# Tuning an antibody Fv against a bacterial ferredoxin

The target was ferredoxin from Actinomycetes.

Target sequence: MARWSLEVDRDTCVGSGMCVSIAPDHFRLDAGTAEPVDGSVDPDDAVLEAAESCPMEAILVRDAAGERLAPEL

Starting Fv, numbered sequentially along each chain: VH: QVQLQQSGAELVKPGASVKLSCTPSGFTDNKYTIQWVKQRPEQGLEWIGRILPLKGSTKYDPKFQGKATITADTSSNTAYLQLSSLTSEDTAVYYCASNDLSRGSGLGLEYWGQGTTVTVSS VL: DIEMTQSPSSLGVSVGEKVTMSCKSSQNVLRDIDGRYVFAWYQQKPGQSPKLLIYWASTRESGVPDRFTGTGSGTDFTLTISSVKAEDLAVYYCQQNRGNRYTFGAGTKLELK

Structure prediction before any mutation:
Amino acid sequence: MARWSLEVDRDTCVGSGMCVSIAPDHFRLDAGTAEPVDGSVDPDDAVLEAAESCPMEAILVRDAAGERLAPEL
Amino acid sequence: QVQLQQSGAELVKPGASVKLSCTPSGFTDNKYTIQWVKQRPEQGLEWIGRILPLKGSTKYDPKFQGKATITADTSSNTAYLQLSSLTSEDTAVYYCASNDLSRGSGLGLEYWGQGTTVTVSS
Amino acid sequence: DIEMTQSPSSLGVSVGEKVTMSCKSSQNVLRDIDGRYVFAWYQQKPGQSPKLLIYWASTRESGVPDRFTGTGSGTDFTLTISSVKAEDLAVYYCQQNRGNRYTFGAGTKLELK
């Protein structure tokens, strides 16, 4: 199955915790900022919602081809 | 202290466009949003959209897609709301508002500009 | 999209009375990692800009008197003024922001008699 990539810009992240609340299997807070549990994940709509709901847009989700899936430009 | 200074009142004709400005001051970093809110006479608040100036990214209420364009100019530290194809339904006070994302206020809009009145008359 | 329904639309009260107003969201309001609802109340006095009153559903913004109390969970939220003062004449708006998209309720107008 084609997997997505997750990145978090930790310098931009304000540690709101929205991503952990929305997608607890995929994100955790570490030292006050978010990070992926795993940078490579099976497709999951919760990951897209987490990226779209991040107030600083610090989460980037790409498909297996490297195309941006979230947040939308 | 944070302030949002808005541009002055506009009297415009139907079919024209208008561009409103909002200039924040007093933020300690660049981790804030600028939101635009419409309030027609004797009516409630309608969210138009938001820009995150750091990224330049926007989000809009679908009702305002094609009507409103939100931009920001980092060199002047100013956000803009452009309204196109004006009709009488666009007559309103337009507020800019902001939340300071480093503050942690539950994404509440802590700061509001004084409002800009747009009057569309034939 | 998410709709916010406020009731009543207007309310007349005397100074010293307790006031309760309701806001209902069409979908569950977003929660942060600590379980707090990402939900706000605003006060707008005549001729003024709106002012943030309550955030996280129940946390008062700095300078807001303790007579203002926000409560609620899920989709149902309440703003209570324990003893109304004349200065509380305003319209009160609720707000949610799931997906970085803000929705305001239509407002509850508080009128003093």
């Amino acid at each position: 199955m084609a997997r997505w990539s997750l990145e978090v810009d930790r310098d931009t992240c304000v540690g709101s915790g929205m991503c952990v609340s929305i997608a607890p299997d995929h994100f955790r807070l570490d030292a006050g900022t978010a990070e992926p549990v795993d940078g490579s994940v099976d497709p999951d709509d919760a990951v897209l919602e987490a990226a779209e709901s991040c107030p600083m847009e610090a989460i980037l989700v790409r498909d297996a081809a490297g195309e941006r899936l979230a947040p939308e430009l | 202290q944070v302030q949002l200074q808005q541009s002055g009142a506009e009297l415009v004709k139907p079919g024209a466009s208008v561009k409103l400005s909002c200039t924040p001051s007093g933020f300690t970093d660049n981790k804030y949003t600028i939101q635009w809110v419409k309030q027609r006479p004797e009516q409630g608040l309608e969210w138009i959209g938001r820009i995150l100036p750091l990224k330049g990214s926007t989000k809009y209420d679908p009702k305002f897609q094609g009507k409103a364009t939100i931009t920001a100019d980092t060199s002047s530290n100013t956000a803009y709301l452009q309204l196109s194809s004006l009709t009488s339904e666009d007559t309103a006070v337009y507020y800019c508002a902001s939340n300071d994302l480093s503050r942690g206020s539950g994404l509440g809009l802590e700061y509001w500009g004084q409002g800009t009145t747009v009057t569309v008359s034939s | 999209d998410i709709e916010m329904t406020q009731s009543p639309s207007s309310l007349g009260v005397s100074v010293g009375e307790k006031v309760t107003m309701s806001c209902k969201s069409s979908q569950n309001v977003l929660r942060d990692i600590d379980g707090r609802y990402v939900f706000a109340w605003y006060q707008q006095k005549p001729g003024q800009s709106p002012k943030l009153l309550i955030y996280w559903a129940s946390t008062r913004e700095s300078g807001v008197p303790d007579r203002f109390t926000g409560t609620g969970s899920g989709t149902d939220f309440t703003l209570t003024i324990s003893s109304v003062k004349a200065e509380d004449l305003a319209v009160y708006y609720c707000q949610q922001n799931r997906g970085n998209r803000y929705t305001f309720g239509a407002g509850t107008k508080l009128e003093l008699k």

All structures and effects on binding described here were computed rather than measured.

## Round 1

Modeling suggested that, upon mutating heavy lysine 31 to methionine and light aspartate 32 to histidine, the binder lost much of its affinity. Heavy Lys31 had hydrogen-bonded to the target's Asp11 backbone and rested against its Thr12, Val14 and Met56, while light Asp32 only grazed the target. Methionine's side chain cannot donate that bond, but the variant could not be placed reliably, leaving the cause open. The starting Fv remained the working design.

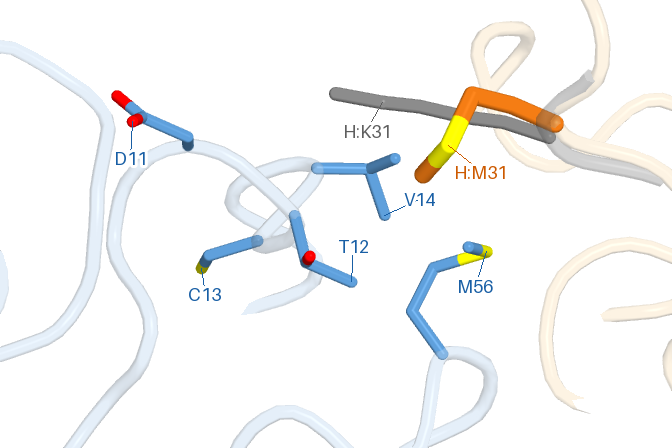
Heavy lysine 31 (old, gray) to methionine (new, orange), overlaid on the earlier pose near target Asp11, Val14 and Met56 (blue). These views use one predicted model apiece and draw its polar contacts as dashes; a bond that most other predictions lack is treated as absent in the text.

## Round 2

With light arginine 98 changed to tyrosine and light glycine 99 to aspartate, predicted binding suffered badly. Light Arg98 had formed a salt bridge with target Glu49, and the light Gly99 backbone had bonded to target Ser53. No dependable complex emerged, but removing a positive charge and adding a negative one near target Glu49 and Glu52 plausibly caused repulsion. Neither mutation was kept.

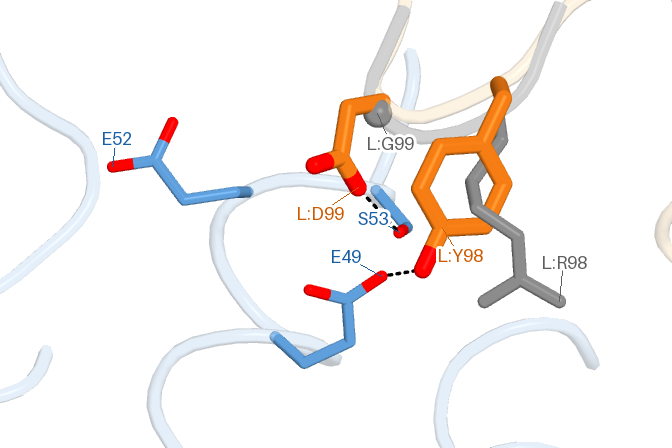
Light arginine 98 to tyrosine and glycine 99 to aspartate, with target Glu49, Glu52 and Ser53.

## Round 3

Mutating heavy lysine 31 to arginine, light valine 38 to proline and light asparagine 100 to serine reduced predicted binding. Heavy Arg31 preserved the bond to target Asp11, but light Pro38 lost valine's contact with target Met18. Light Asn100 had bonded to the backbone of target Glu52 and Cys54, whereas the shorter serine reached only the former. Light Gly99 also let go of target Ser53, and the set was dropped.

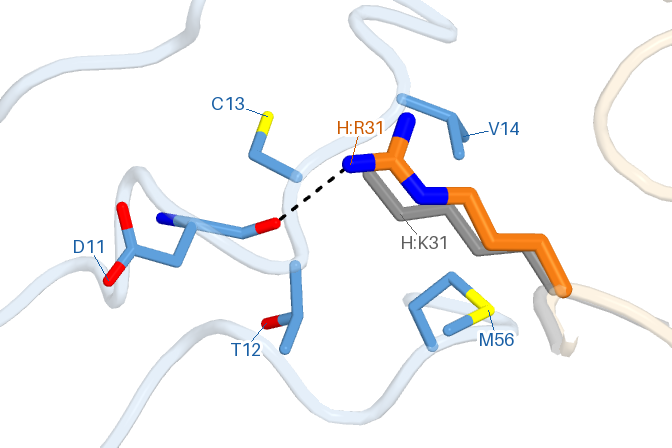
Heavy lysine 31 to arginine, with target Asp11, Val14 and Met56.

## Round 4

Upon mutation of heavy leucine 107 to tyrosine, light aspartate 32 to leucine and light glycine 99 to phenylalanine, modeled affinity fell sharply. Heavy Leu107 had leaned on target Pro55, and light Gly99 had bonded to target Ser53. The new rings may have crowded the interface, though there was no trustworthy structure to check. The working design stood.

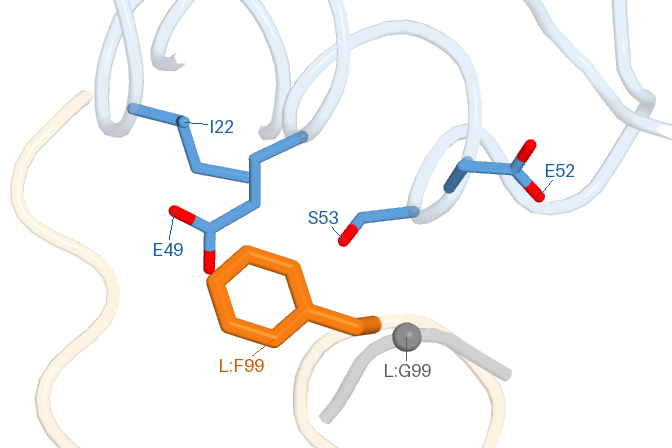
Light glycine 99 to phenylalanine, overlaid on the earlier pose near target Ile22, Glu49 and Ser53.

## Round 5

When light aspartate 32 became asparagine and light asparagine 100 became serine, predicted binding suffered severely. The variant had no reliable placement and was discarded. The same serine had lost the bond to target Cys54 in round 3, but that round's milder decline hinted that light Asp32 also mattered, despite merely brushing target Ser16, Met18 and Ser21.

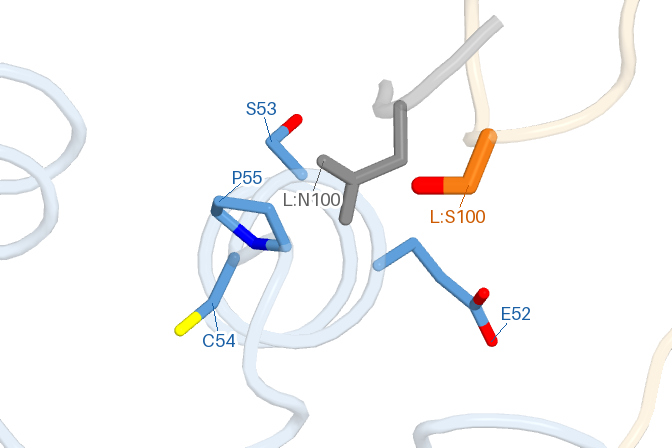
Light asparagine 100 to serine, with target Glu52, Ser53 and Cys54.

## Round 6

In this binder, changing heavy lysine 31 to arginine and light arginine 31 to lysine hardly altered predicted binding. Both swaps conserved positive charge. Heavy Arg31 reproduced lysine's contacts, and light Lys31 still bonded to target Ser21 through backbone. Heavy Leu101 slipped off target Val14 at no evident cost. Neither swap was adopted.

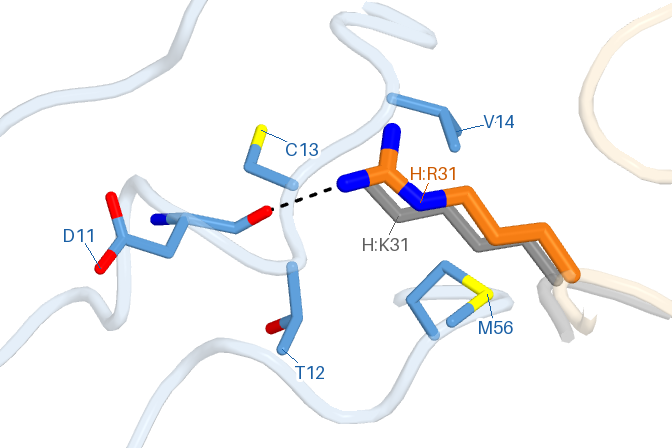
Heavy lysine 31 to arginine, beside target Asp11, Thr12, Val14 and Met56.

## Round 7

Modeling suggested that, after mutation of heavy serine 102 to glycine and light leucine 30 to isoleucine, affinity dropped steeply. Heavy Ser102 had only skimmed target Val14, while light Leu30 nestled against target Met18 and Ile22. Glycine may have loosened its loop, or isoleucine's branching may have fitted poorly, but no credible complex was available to decide. Both were set aside.

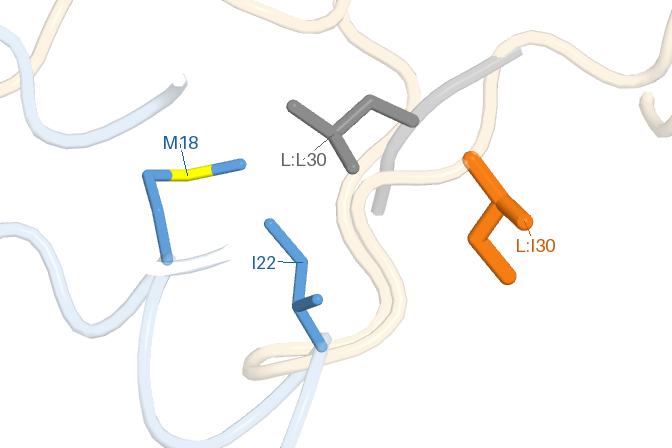
Light leucine 30 to isoleucine, overlaid on the earlier pose near target Met18 and Ile22.

## Round 8

With heavy glutamate 110 changed to aspartate and light arginine 31 to lysine, predicted binding was essentially unaffected. Heavy position 110 made no lasting target contact in either form, and light Lys31 again preserved the bond to target Ser21. The starting Fv was still the working design.

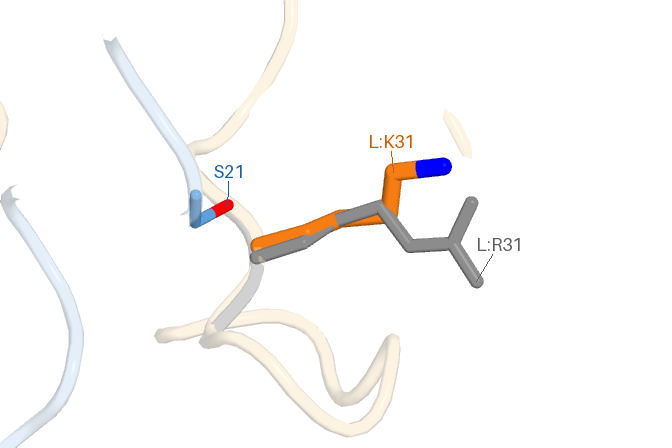
Light arginine 31 to lysine, with target Ser21.

## Round 9

Mutating light arginine 98 to tyrosine and light glycine 99 to leucine boosted predicted binding. Light Tyr98 lay against target Glu49, replacing the salt bridge with a hydrogen bond. Light Leu99 gave up glycine's bond to target Ser53 but pressed against target Glu49 and Glu52, whose carbon stems can accept a nonpolar neighbor. Round 2 differed only in having aspartate at light position 99, supporting the idea of charge repulsion there. Both mutations entered the working design.

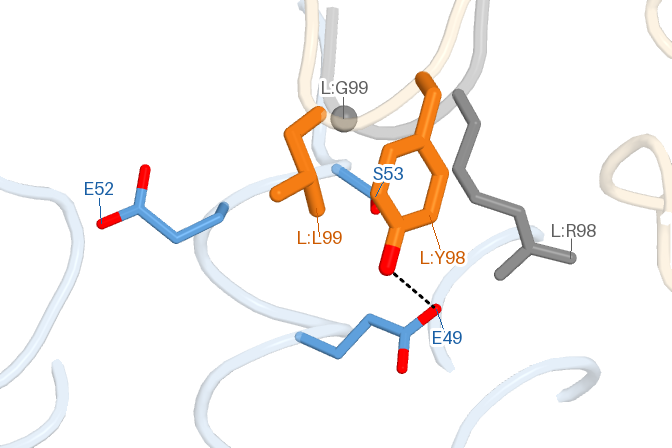
Light arginine 98 to tyrosine and glycine 99 to leucine, with target Glu49, Glu52 and Ser53.

## Round 10

Upon mutation of heavy leucine 54 to methionine, heavy lysine 55 to arginine and light isoleucine 33 to valine, the binder roughly retained its modeled affinity. Where their predecessors had made glancing contact, heavy Met54 settled against target Thr12 and Met56, and heavy Arg55 formed a salt bridge to target Asp9 and hydrogen bonds nearby. Light Val33, however, fell short of target Leu29. The added contacts brought no net gain, and nothing was carried forward.

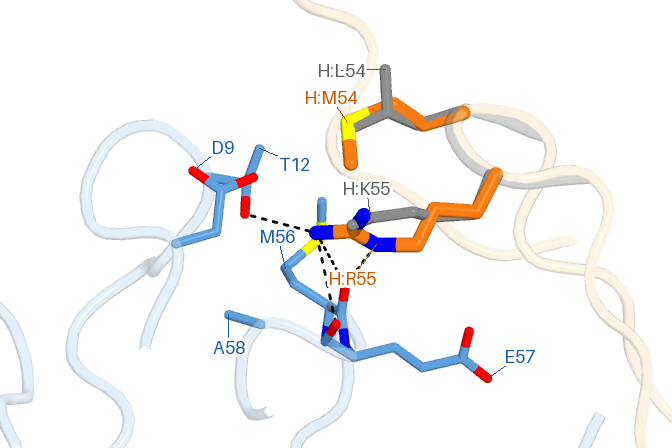
Heavy leucine 54 to methionine and lysine 55 to arginine, with target Asp9, Thr12, Met56 and Glu57.

## Round 11

When light aspartate 32 became threonine and light tyrosine 98 became leucine, predicted binding suffered greatly. Light Leu98, lacking a polar group, lost tyrosine's hold on target Glu49, which light Thr32 only brushed. The losses spread: heavy Leu107 left target Pro55, light Leu30 left target Met18, and light Arg31 released target Ser21. The pair was rejected.

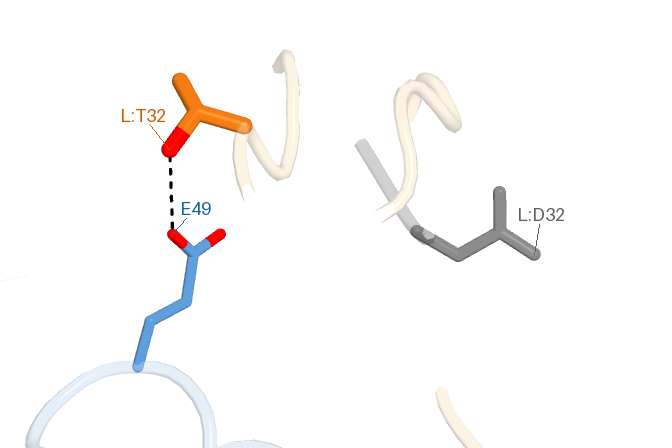
Light aspartate 32 to threonine near target Glu49, with the old binder overlaid on the new pose.

## Round 12

Changing heavy lysine 31 to tyrosine, heavy leucine 52 to methionine and light aspartate 32 to asparagine strongly reduced predicted binding. Heavy Tyr31 and Met52 held on to target Met56 alone, losing contacts that included target Asp11 and Glu57. The binder shifted, with light Asn32 now bonding to target Glu49 and heavy Lys59 losing its salt bridge to target Glu52. The round 9 design stayed.

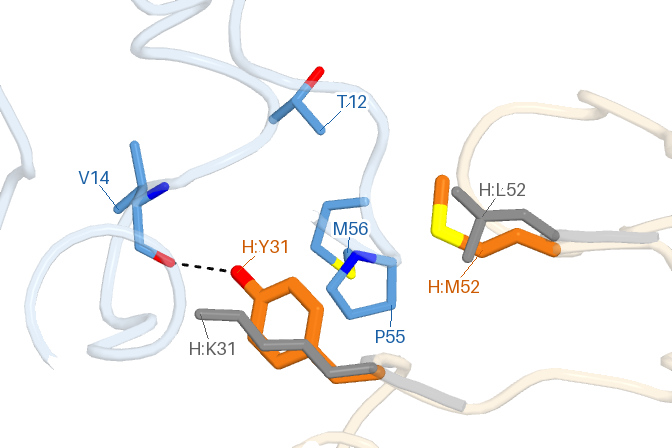
Heavy lysine 31 to tyrosine and leucine 52 to methionine near target Val14 and Met56, with the old binder overlaid on the new pose.

## Round 13

Modeling suggested that, upon mutating heavy serine 57 to histidine, light arginine 31 to lysine and light tyrosine 98 back to arginine, the binder gained affinity. Heavy His57 kept serine's hydrogen bond to target Glu57 and added packing against that residue and target Leu73. Light Arg98 restored the salt bridge to target Glu49, although light Leu99 lost touch with target Glu52. Light Lys31 still bonded to target Ser21 and had looked neutral earlier, making the other mutations likelier contributors. All three joined the working design.

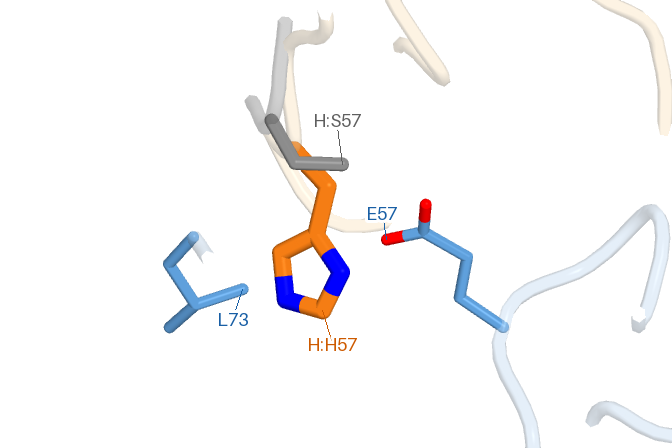
Heavy serine 57 to histidine, with target Glu57 and Leu73.

## Round 14

With heavy histidine 57 changed to phenylalanine and light lysine 31 to isoleucine, predicted binding suffered heavily. Heavy Phe57 still touched target Glu57 but could not hydrogen-bond to it, and lost target Leu73. Light Ile31 traded the bond to target Ser21 for contact with target Ile22. Nonpolar packing seemed a poor substitute for these bonds, and neither mutation was kept.

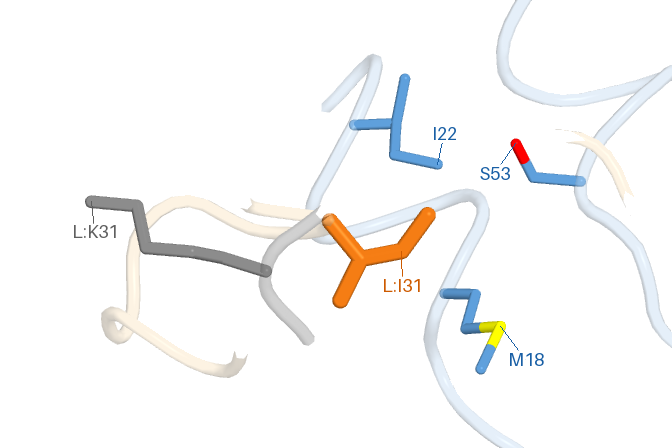
Light lysine 31 to isoleucine near target Met18 and Ile22, with the old binder overlaid on the new pose.

## Round 15

In this binder, mutating heavy leucine 107 to tyrosine and light asparagine 100 to methionine reduced predicted binding. Heavy Tyr107 stayed on target Pro55 while reaching target Ser16 and Met18. Light Met100 lay against target Ser53 and Pro55 but forfeited asparagine's bonds to the target backbone, a loss that probably outweighed the new contacts. The working design was unchanged.

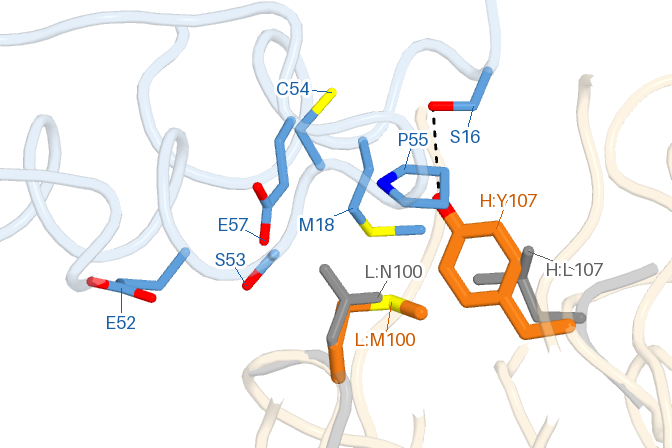
Heavy leucine 107 to tyrosine and light asparagine 100 to methionine, with target Ser16, Met18, Glu52, Cys54 and Pro55.

## Round 16

Upon mutation of heavy histidine 57 to threonine, light valine 38 to alanine and light leucine 99 to glycine, the binder lost modeled affinity. Heavy Thr57 still bonded to target Glu57 but missed target Leu73. Light Ala38 scarcely reached target Met18, and light Gly99 exchanged packing against target Glu49 for a bond to target Ser53. The smaller side chains presumably fitted more loosely, and none was retained.

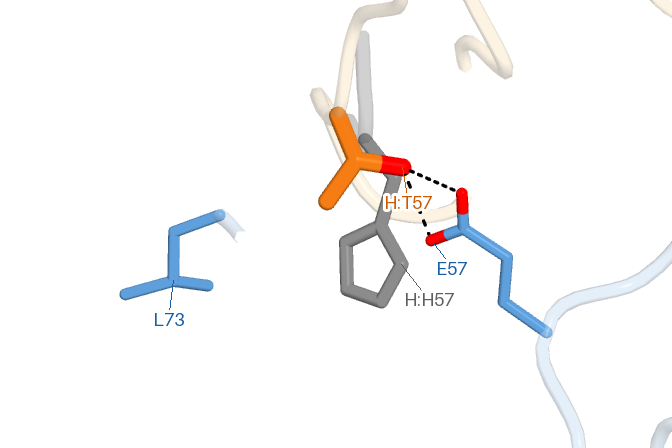
Heavy histidine 57 to threonine, with target Glu57 and Leu73.

## Round 17

When light phenylalanine 39 became leucine and light glutamate 61 became alanine, predicted binding improved. Neither position engaged the target consistently before or after, and light Val38 actually lost its contact with target Met18, so the contacts did not explain the gain. Both mutations were carried forward.

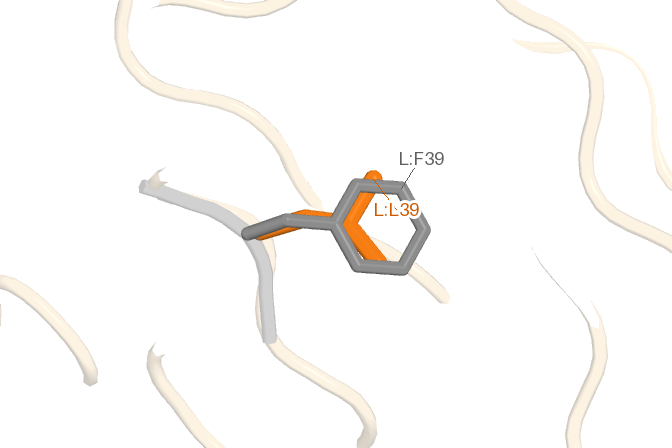
Light phenylalanine 39 to leucine, with no target residue near enough to show.

## Round 18

Changing heavy leucine 107 to valine, light aspartate 32 to glutamate and light asparagine 100 to aspartate sharply reduced predicted binding. Heavy Leu107 had covered target Pro55, and light Asp32 by now made a backbone hydrogen bond with target Ser21. Aspartate at light position 100 lacked the amide that had likely bonded to target Glu52 and Cys54, but without a reliable complex, blame could not be assigned. All three were dropped.

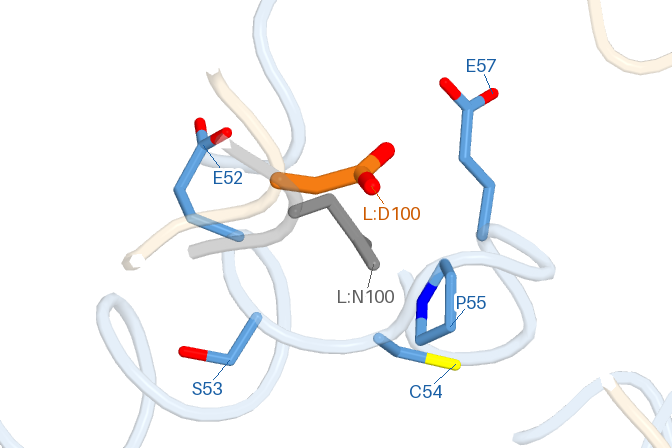
Light asparagine 100 to aspartate, with target Glu52, Cys54 and Glu57.

## The resulting design

The round 17 design was the best overall, with far better predicted binding than the start. It carried heavy His57 and light Lys31, Leu39, Ala61 and Leu99.

Final sequence: VH: QVQLQQSGAELVKPGASVKLSCTPSGFTDNKYTIQWVKQRPEQGLEWIGRILPLKGHTKYDPKFQGKATITADTSSNTAYLQLSSLTSEDTAVYYCASNDLSRGSGLGLEYWGQGTTVTVSS VL: DIEMTQSPSSLGVSVGEKVTMSCKSSQNVLKDIDGRYVLAWYQQKPGQSPKLLIYWASTRASGVPDRFTGTGSGTDFTLTISSVKAEDLAVYYCQQNRLNRYTFGAGTKLELK

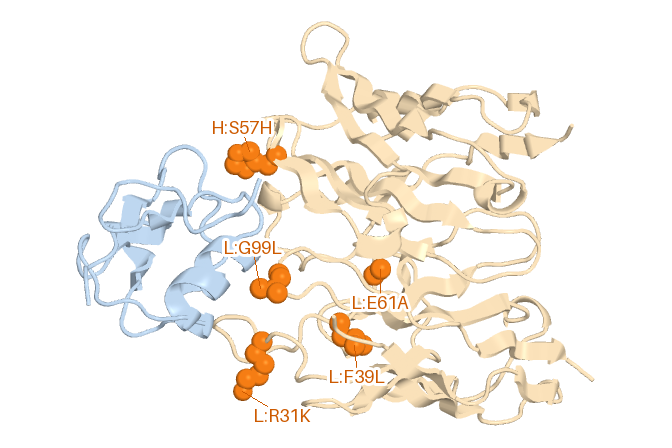
The final complex, with the target pale blue, the binder pale orange and side chains that differ from the start as orange spheres.

## What this ferredoxin wants

The predictions favored positive charges and hydrogen-bond donors facing the target's acidic residues: heavy Lys31 at the backbone of target Asp11, heavy Arg50, His57 and Lys59 around target Glu57 and Glu52, and arginine or tyrosine at light position 98 opposite target Glu49. Light Asn100 supplied an amide for the target backbone.

They also favored aliphatic packing, with heavy Leu52, Leu54, Leu101 and Leu107 around target Pro55 and Met56, light Leu30 on target Met18 and Ile22, light Ile33 on target Gly17 and Val20, and light Leu99 along target Glu49.

The clearest thing to avoid was an acidic side chain at light position 99. Less certainly, since the mutations came in groups, the predictions disfavored replacing light Asn100 or putting purely nonpolar residues where hydrogen bonds had been. They also favored leaving light Asp32 alone: its contacts were modest, yet every variant that replaced it was predicted to bind far worse.